# Designing a minibinder against a Dethiosulfovibrio amidase

The site poses a problem of mixed chemistry. On this N-acetylmuramoyl-L-alanine amidase from Dethiosulfovibrio, leucine and tryptophan side chains lie among arginines, a lysine and an aspartate. A binder has to cover nonpolar surface while leaving those charges with either a partner or access to water. All structures and binding effects described here come from computation and are not experimental findings.

Target sequence: MRIAIDPGHGGKDPGAVGGQLRESEVALAISLFLRDELVDGGHSVLMTRETDVFITIGDRCRLANTWKADLFLSIHCNAASSPQAHGMELLIFPGSARGRDLAGHIWGALRDIPGLRDRGIKPRGDLGVLRGTSMPAVLVEAAFISNPENRRDHLETTHGRRRIAKAIAQGVMEWV

Starting minibinder, 79 residues: MSQEKFDEVFMKYLKKYMKEEGLSTKPLNKIKSPEQLDLVVNQYTPEQAELIYDLAALAYRAALRERRAEEAAGGGSSQ

Here is the predicted structure of the unmutated complex.
């Protein structure tokens, strides 16, 4: 399958910041591990960025659409003003039956990660990368960069980042 | 760089990459943008169409690199 991976933010846009972490860096690292898992699984991968560069929402969508991706995965970290908010969630475009089905498989794999609270699958019609892409799409909020436990256990280490990527890849491979 | 100029650069790179793969670029004379590829890819075999979409992604990335380089060469910032 042709799989587009969209690491959130980048370049002049660090995304959310928590502790010493920038969302753009964490998102890229998870995305690069995810690419490696999916390529090893026999899939073709296009990343909207492979380095720390700024890409607009419009170009993220146009690139995936131009390449004729079969599915689109946007990788993000969540943030809240409260440091207690934690866990993962999956965002889909409202009414996307195939997007919801894909998210269900990814959700099933992510909920097996110890200490990662399951916040569910939620429709979001206001997210540009979900609205502007023409194939099944999921935005993964992998964990809260604003939460010290999520940072320590999931976001700041290579092991934590790779574990998240493997779970996402497992869910994708079960769906395809 | 304007969207129109960007799409011109994209088409330039796509035609270049298609020629390097031995593909005719004549069908592309009818189109100006990435979105219009679907209008012409049926003039190729299914295997060629898949290759064209791969080359189009490379061409898009090349156009992105040129836009970034143009912005940097303009003094990095107009501030």
């Amino acid at each position: 399958m042709r799989i587009a991976i969209d690491p959130g933010h980048g370049g002049k846009d660090p995304g959310a910041v928590g502790g010493q972490l920038r969302e753009s860096e964490v998102a890229l690292a998870i995305s690069l591990f995810l690419r490696d898992e999916l390529v090893d699984g026999g899939h073709s991968v296009l990343m909207t960025r492979e380095t720390d560069v700024f890409i607009t929402i419009g170009d993220r969508c146009r690139l995936a659409n131009t390449w004729k991706a079969d599915l689109f995965l946007s990788i993000h970290c969540n943030a809240a003003s409260s440091p207690q908010a934690h866990g993962m969630e999956l965002l889909i475009f409202p009414g996307s039956a195939r997007g919801r089905d894909l998210a269900g498989h990814i959700w099933g794999a992510l909920r097996d990660i110890p200490g990662l609270r399951d916040r569910g699958i939620k429709p979001r019609g206001d997210l540009g990368v979900l609205r502007g892409t023409s194939m099944p799409a999921v935005l993964v909020e992998a964990a809260f960069i604003s939460n010290p436990e999520n940072r320590r256990d999931h976001l700041e280490t290579t092991h934590g980042r790779r574990r998240i990527a493997k779970a996402i890849a497992q869910g994708v491979m079960e769906w395809v | 760089m304007s969207q129109e100029k960007f799409d011109e650069v994209f088409m330039k790179y796509l035609k270049k990459y298609m020629k390097e793969e031995g593909l005719s670029t004549k069908p592309l004379n009818k189109i100006k943008s990435p979105e219009q590829l679907d209008l012409v890819v049926n003039q190729y075999t299914p295997e060629q169409a898949e290759l064209i979409y791969d080359l189009a992604a490379l061409a898009y990335r090349a156009a992105l690199r040129e836009r970034r380089a143009e912005e940097a060469a303009g003094g990095g910032s107009s501030q």

The binder meets the target through its first, third and fourth helices. Each mutant is made from, and compared with, the baseline, meaning the leading design at that point. Mutations are always in the binder.

## Tyrosine 60 to phenylalanine

Changing tyrosine 60 to phenylalanine makes the modelled interaction much stronger. Tyr60, in the fourth helix, lies against the target's Asp59, Arg62 and Leu63 and hydrogen-bonds to Asp59. Phe60 keeps the ring contacts and gives up the hydrogen bond. Elsewhere, binder Gln3 now rests against target Arg62, and binder Glu50 gains a salt bridge to target Arg2.

A hydroxyl must shed water to enter an interface, and this one may not repay that cost. The ring appears to be what matters. This mutant becomes the baseline.

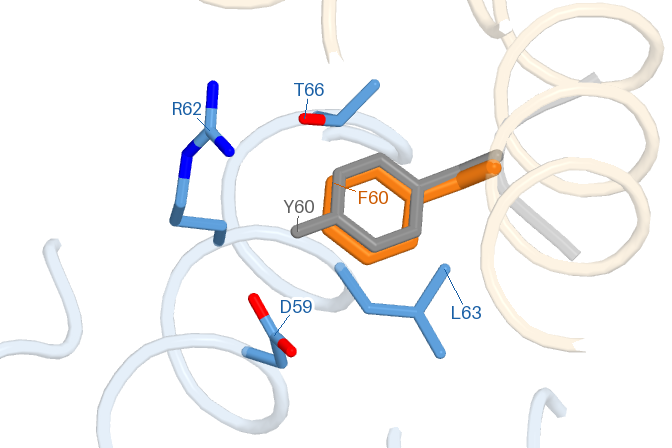
Tyrosine 60 to phenylalanine, with the old side chain in gray, the new one in orange, and target Asp59, Arg62, Leu63 and Thr66 in blue. The close-ups each come from a single predicted structure, whose polar contacts are dashed; the discussion ignores those that don't recur across predictions.

## Glutamate 8 to lysine and glutamate 21 to glutamine

Together, glutamate 8 to lysine and glutamate 21 to glutamine are predicted to be beneficial. Both positions are in the first helix, and neither keeps in touch with the target before or after, so contacts do not explain the gain. The binder's net charge becomes more positive, which might matter, but neither mutation can be credited alone. Both are carried forward.

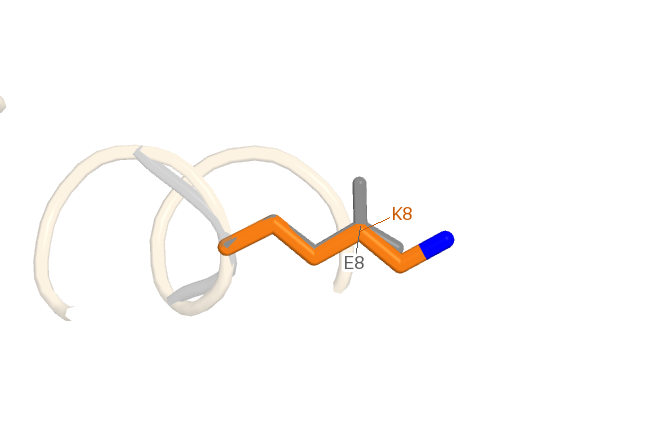
Glutamate 8 to lysine, with no target residue near enough to draw.

## Glutamate 35 to glycine

With glutamate 35 changed to glycine, the modelled interaction gets far weaker. Glu35, in the third helix, forms a salt bridge with target Arg62 that glycine cannot replace. The binder's Asp7 also loses its salt bridge to that arginine, Pro34 loses contact with it, and Gln3 switches from packing to a hydrogen bond. Binder Arg67 ends up near Arg62, putting like charges together.

Glu35 therefore seems to hold a wider network in place. Glycine's flexibility may also loosen the helix. The baseline keeps glutamate.

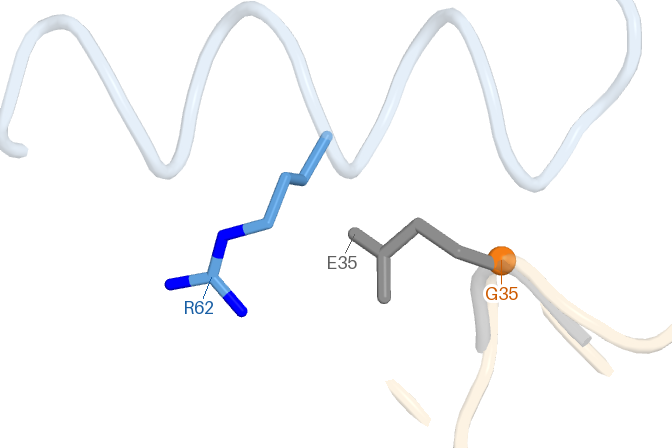
Glutamate 35 to glycine, shown with target Arg62.

## Arginine 61 to leucine

The modelled interaction gets stronger when arginine 61 becomes leucine. From the fourth helix, Arg61 hydrogen-bonds to the backbone of target Met47 and forms a salt bridge with the target's Glu50. Leu61 makes neither bond and instead nestles against target Leu63.

A plausible reading is that extending the nonpolar patch beside binder Phe60 is worth more than polar bonds that compete with water and tie down a long, flexible side chain. Leu61 joins the baseline.

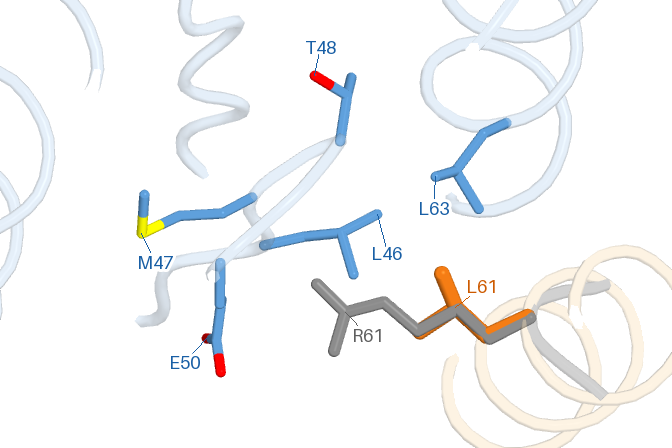
Arginine 61 to leucine, with target Leu46, Met47, Thr48, Glu50 and Leu63.

## Glutamate 35 to aspartate and alanine 57 to serine

Combining glutamate 35 to aspartate with alanine 57 to serine is predicted to be deleterious. The contacts look unchanged: Asp35 still pairs with target Arg62, and Ser57, in the fourth helix, touches target Leu46 and Trp67 as alanine does. The shorter acid may pair less comfortably, or the hydroxyl may be a poor match for nonpolar neighbors. This mutant cannot separate those possibilities, and neither mutation is kept.

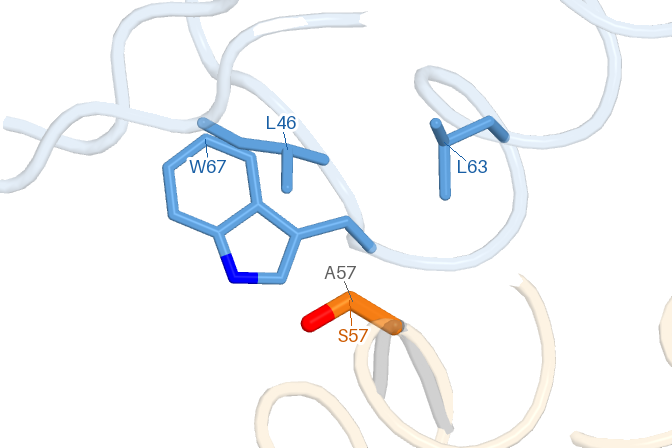
Alanine 57 to serine, with target Leu46, Leu63 and Trp67.

## Serine 78 to valine

Serine 78 to valine is predicted to be neutral. The position lies in the binder's C-terminal tail, where neither residue makes lasting contact with the target, so the added hydrophobic surface presumably has nothing to cover. Serine stays.

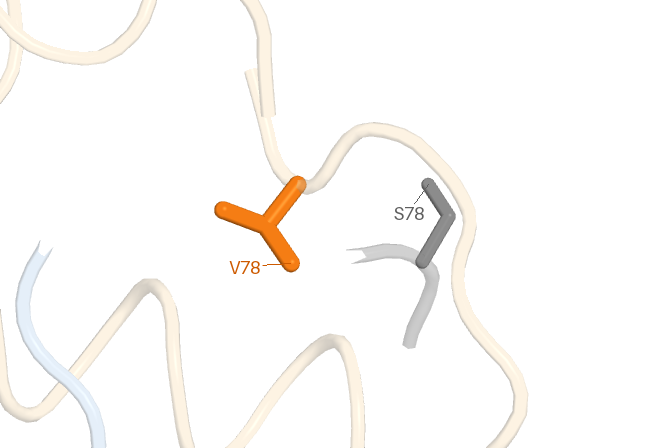
Serine 78 to valine, with the old binder laid onto the new pose and no target residue within drawing range.

## Glutamate 50 to aspartate

Shortening glutamate 50 to aspartate leaves the modelled interaction about the same. This fourth-helix residue exchanges its salt bridge with target Arg2 for a hydrogen bond to the same residue involving backbone. Either the new bond compensates or the salt bridge contributes little. The baseline is unchanged.

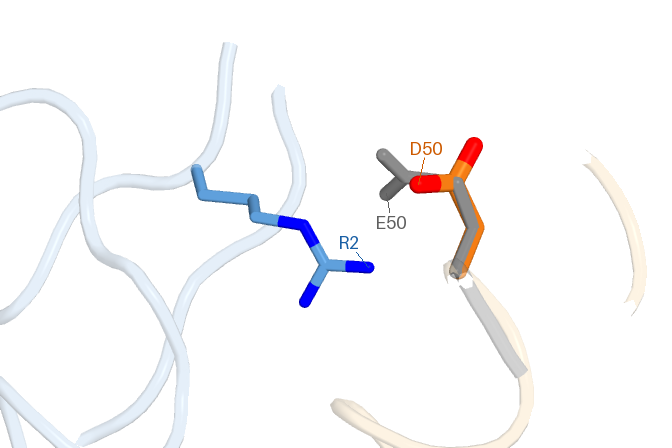
Aspartate in place of glutamate 50, beside target Arg2.

## Aspartate 54 to glutamate

Lengthening aspartate 54 to glutamate is predicted to be neutral. Both acids reach from the fourth helix to form a salt bridge with target Arg2 and a hydrogen bond with target Trp67. Glutamate also lies against the tryptophan, without evident benefit. The carboxylate seems able to do its job at either length, and Asp54 is retained.

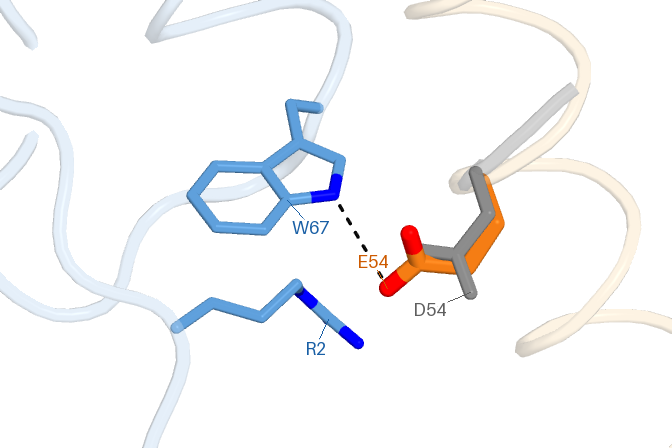
Aspartate 54 to glutamate, with target Arg2 and Trp67.

## Glutamine 3 to glutamate and tyrosine 53 to phenylalanine

Pairing glutamine 3 to glutamate with tyrosine 53 to phenylalanine hardly alters the modelled interaction. In the first helix, Glu3 turns a packing contact with target Arg62 into a salt bridge. In the fourth, Phe53 leans on target Lys68 just as tyrosine does. Removing a tyrosine hydroxyl brings no evident gain in this combination, unlike at position 60. Neither mutation is adopted.

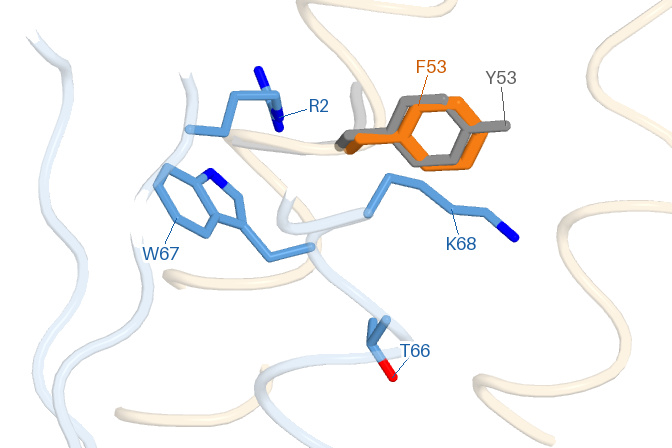
Tyrosine 53 to phenylalanine, with target Arg2, Thr66, Trp67 and Lys68.

## Arginine 68 to leucine

Replacing arginine 68 with leucine is predicted to be neutral. Both side chains touch target Val53 from the far end of the fourth helix, and the mutant adds a backbone-mediated hydrogen bond between binder Glu50 and target Arg2. Arginine's hydrocarbon stem probably already supplies what the valine needs. Arg68 remains.

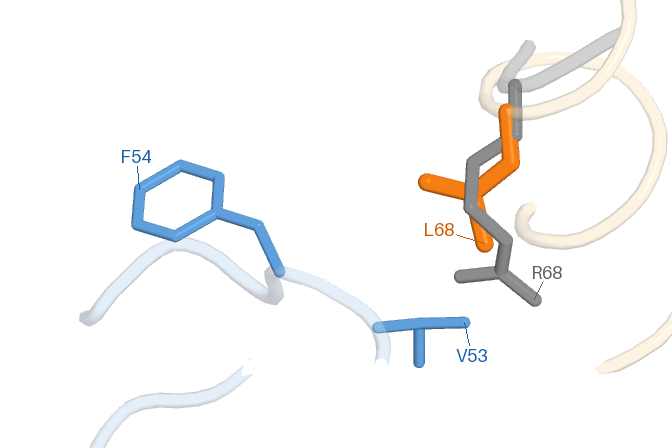
Arginine 68 to leucine, with target Val53 and Phe54.

## Glutamate 50 to proline

Glutamate 50 to proline produces no appreciable change in the modelled interaction. The salt bridge with target Arg2 disappears, and proline only grazes that residue. Together with the aspartate mutant, this suggests the bridge is dispensable, perhaps because binder Asp54 also pairs with Arg2. Proline's position near the start of the helix may explain why it is tolerated. The baseline keeps Glu50.

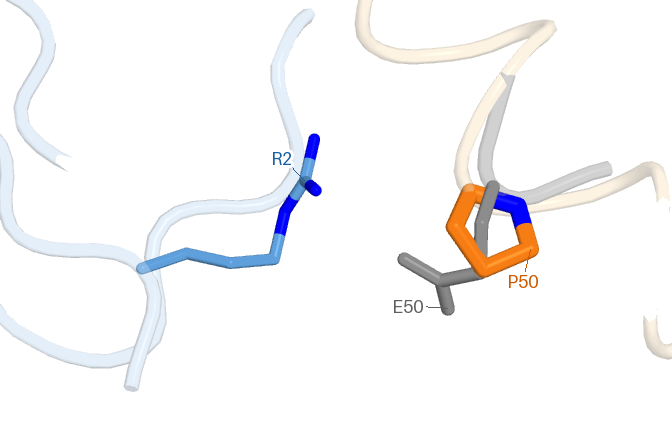
Proline in place of glutamate 50, near target Arg2.

## Glutamine 3 to glutamate

On its own, glutamine 3 to glutamate is predicted to be neutral. Packing against target Arg62 again gives way to a salt bridge. That arginine already pairs with binder Asp7 and Glu35, so another acid may have little to add. Gln3 stays.

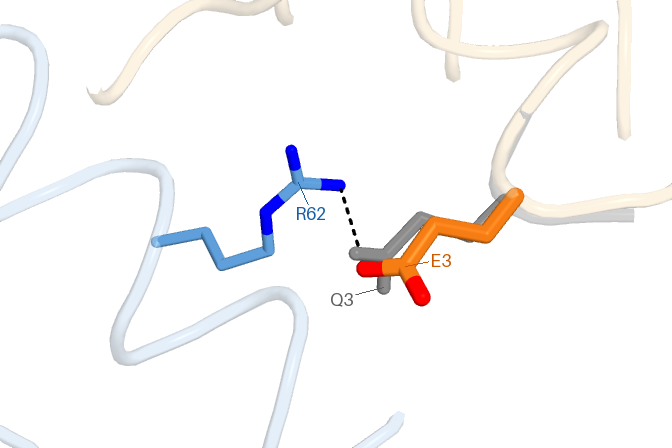
Glutamine 3 to glutamate, shown with target Arg62.

## Glutamine 3 to glutamate and alanine 56 to aspartate

When glutamine 3 to glutamate is combined with alanine 56 to aspartate, the modelled interaction gets much weaker. Glu3 forms the same bridge to target Arg62 that is neutral alone, which points to position 56 in the fourth helix. Ala56 just brushes target Thr66, whereas Asp56 presses against it and binder Phe10 loses its contact with the threonine. Binder Glu50 gains a backbone-mediated hydrogen bond to target Arg2.

The likely cause is a larger, charged group crowding a snug spot with no positive partner. Both mutations are dropped.

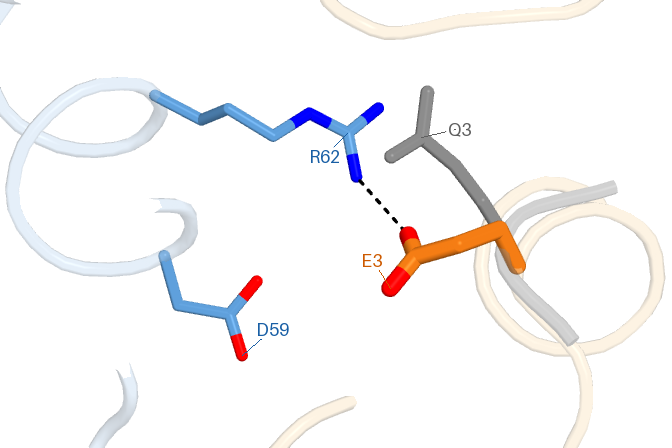
Glutamine 3 to glutamate in the double mutant, with target Asp59 and Arg62.

## Leucine 64 to phenylalanine

Leucine 64 to phenylalanine is predicted to be deleterious. Leu64, in the fourth helix, rests on target Asp59, and the larger ring reaches target Ile55 as well. Its neighbors shift, however: binder Phe60 leaves target Asp59 and touches Thr66, while binder Leu61 loses target Leu63. The added bulk appears to disturb more useful packing than it creates. The baseline retains leucine.

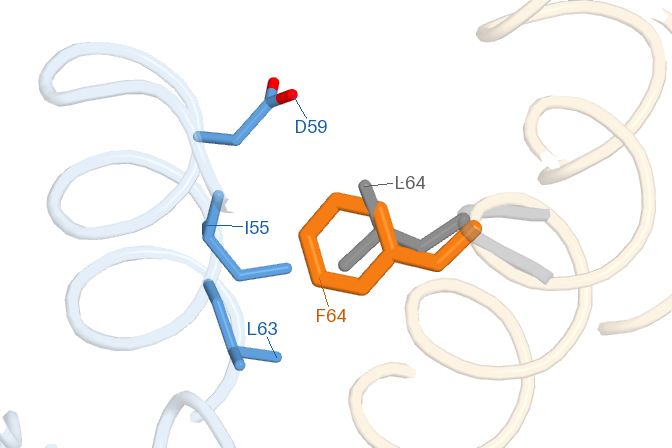
Leucine 64 to phenylalanine, with target Ile55, Asp59 and Leu63.

## Phenylalanine 6 to glutamine

The modelled interaction is essentially unchanged by phenylalanine 6 to glutamine. Phe6, in the first helix, only skims target Arg62. Gln6 hydrogen-bonds to target Asp59, and binder Leu64 picks up contact with target Ile55. These additions may be too peripheral to matter, and the mutation is not kept.

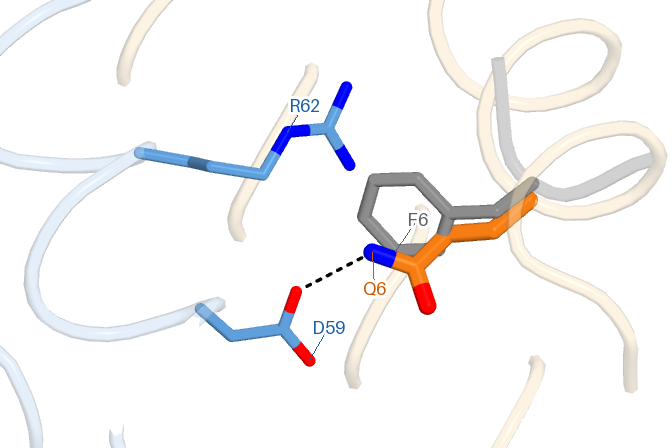
Phenylalanine 6 to glutamine, with target Asp59 and Arg62.

## What this target wants from a binder

The best design carries four mutations: tyrosine 60 to phenylalanine, glutamate 8 to lysine, glutamate 21 to glutamine and arginine 61 to leucine. Its modelled interaction is much stronger than that of the starting design, and its interface is predicted with confidence.

Final sequence: MSQEKFDKVFMKYLKKYMKEQGLSTKPLNKIKSPEQLDLVVNQYTPEQAELIYDLAALAFLAALRERRAEEAAGGGSSQ

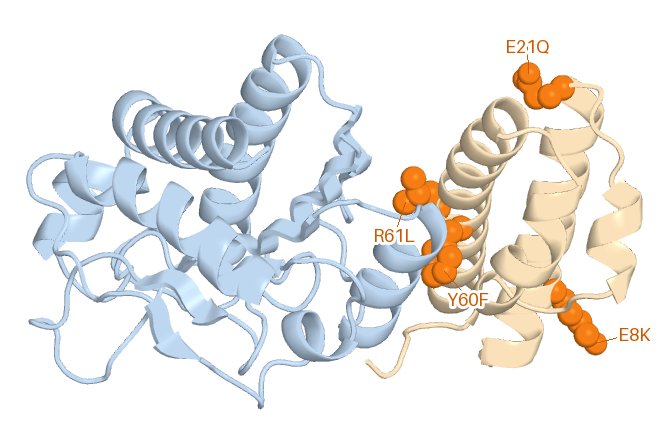
The final complex, with the target in pale blue, the binder in pale orange, and side chains that differ from the start as orange spheres.

The predictions favor a nonpolar center on the fourth helix, with phenylalanine at 60 and leucine at 61 covering target Leu63, and leucine rather than phenylalanine at 64. They support alanine at 56 beside target Thr66 and, less certainly, alanine at 57 against target Leu46 and Trp67.

Around that center, they favor glutamate at binder position 35, working with Asp7 to hold target Arg62. Either acid serves at 54, facing target Arg2 and Trp67. The binder's Asp38 and Arg67 pair with target Lys68 and Asp59 respectively, though neither is tested by mutation. Lys8 and Gln21 are favored as a pair for reasons that remain unclear, while positions 3, 6, 50, 53, 68 and 78 tolerate the changes tried.

The predictions argue against removing the acid at 35, putting an acid at 56, or enlarging 64. They also caution against valuing a polar bond for its own sake: at 60 and 61, giving up such bonds improves predicted binding, while new ones at 3 and 6 bring no clear gain.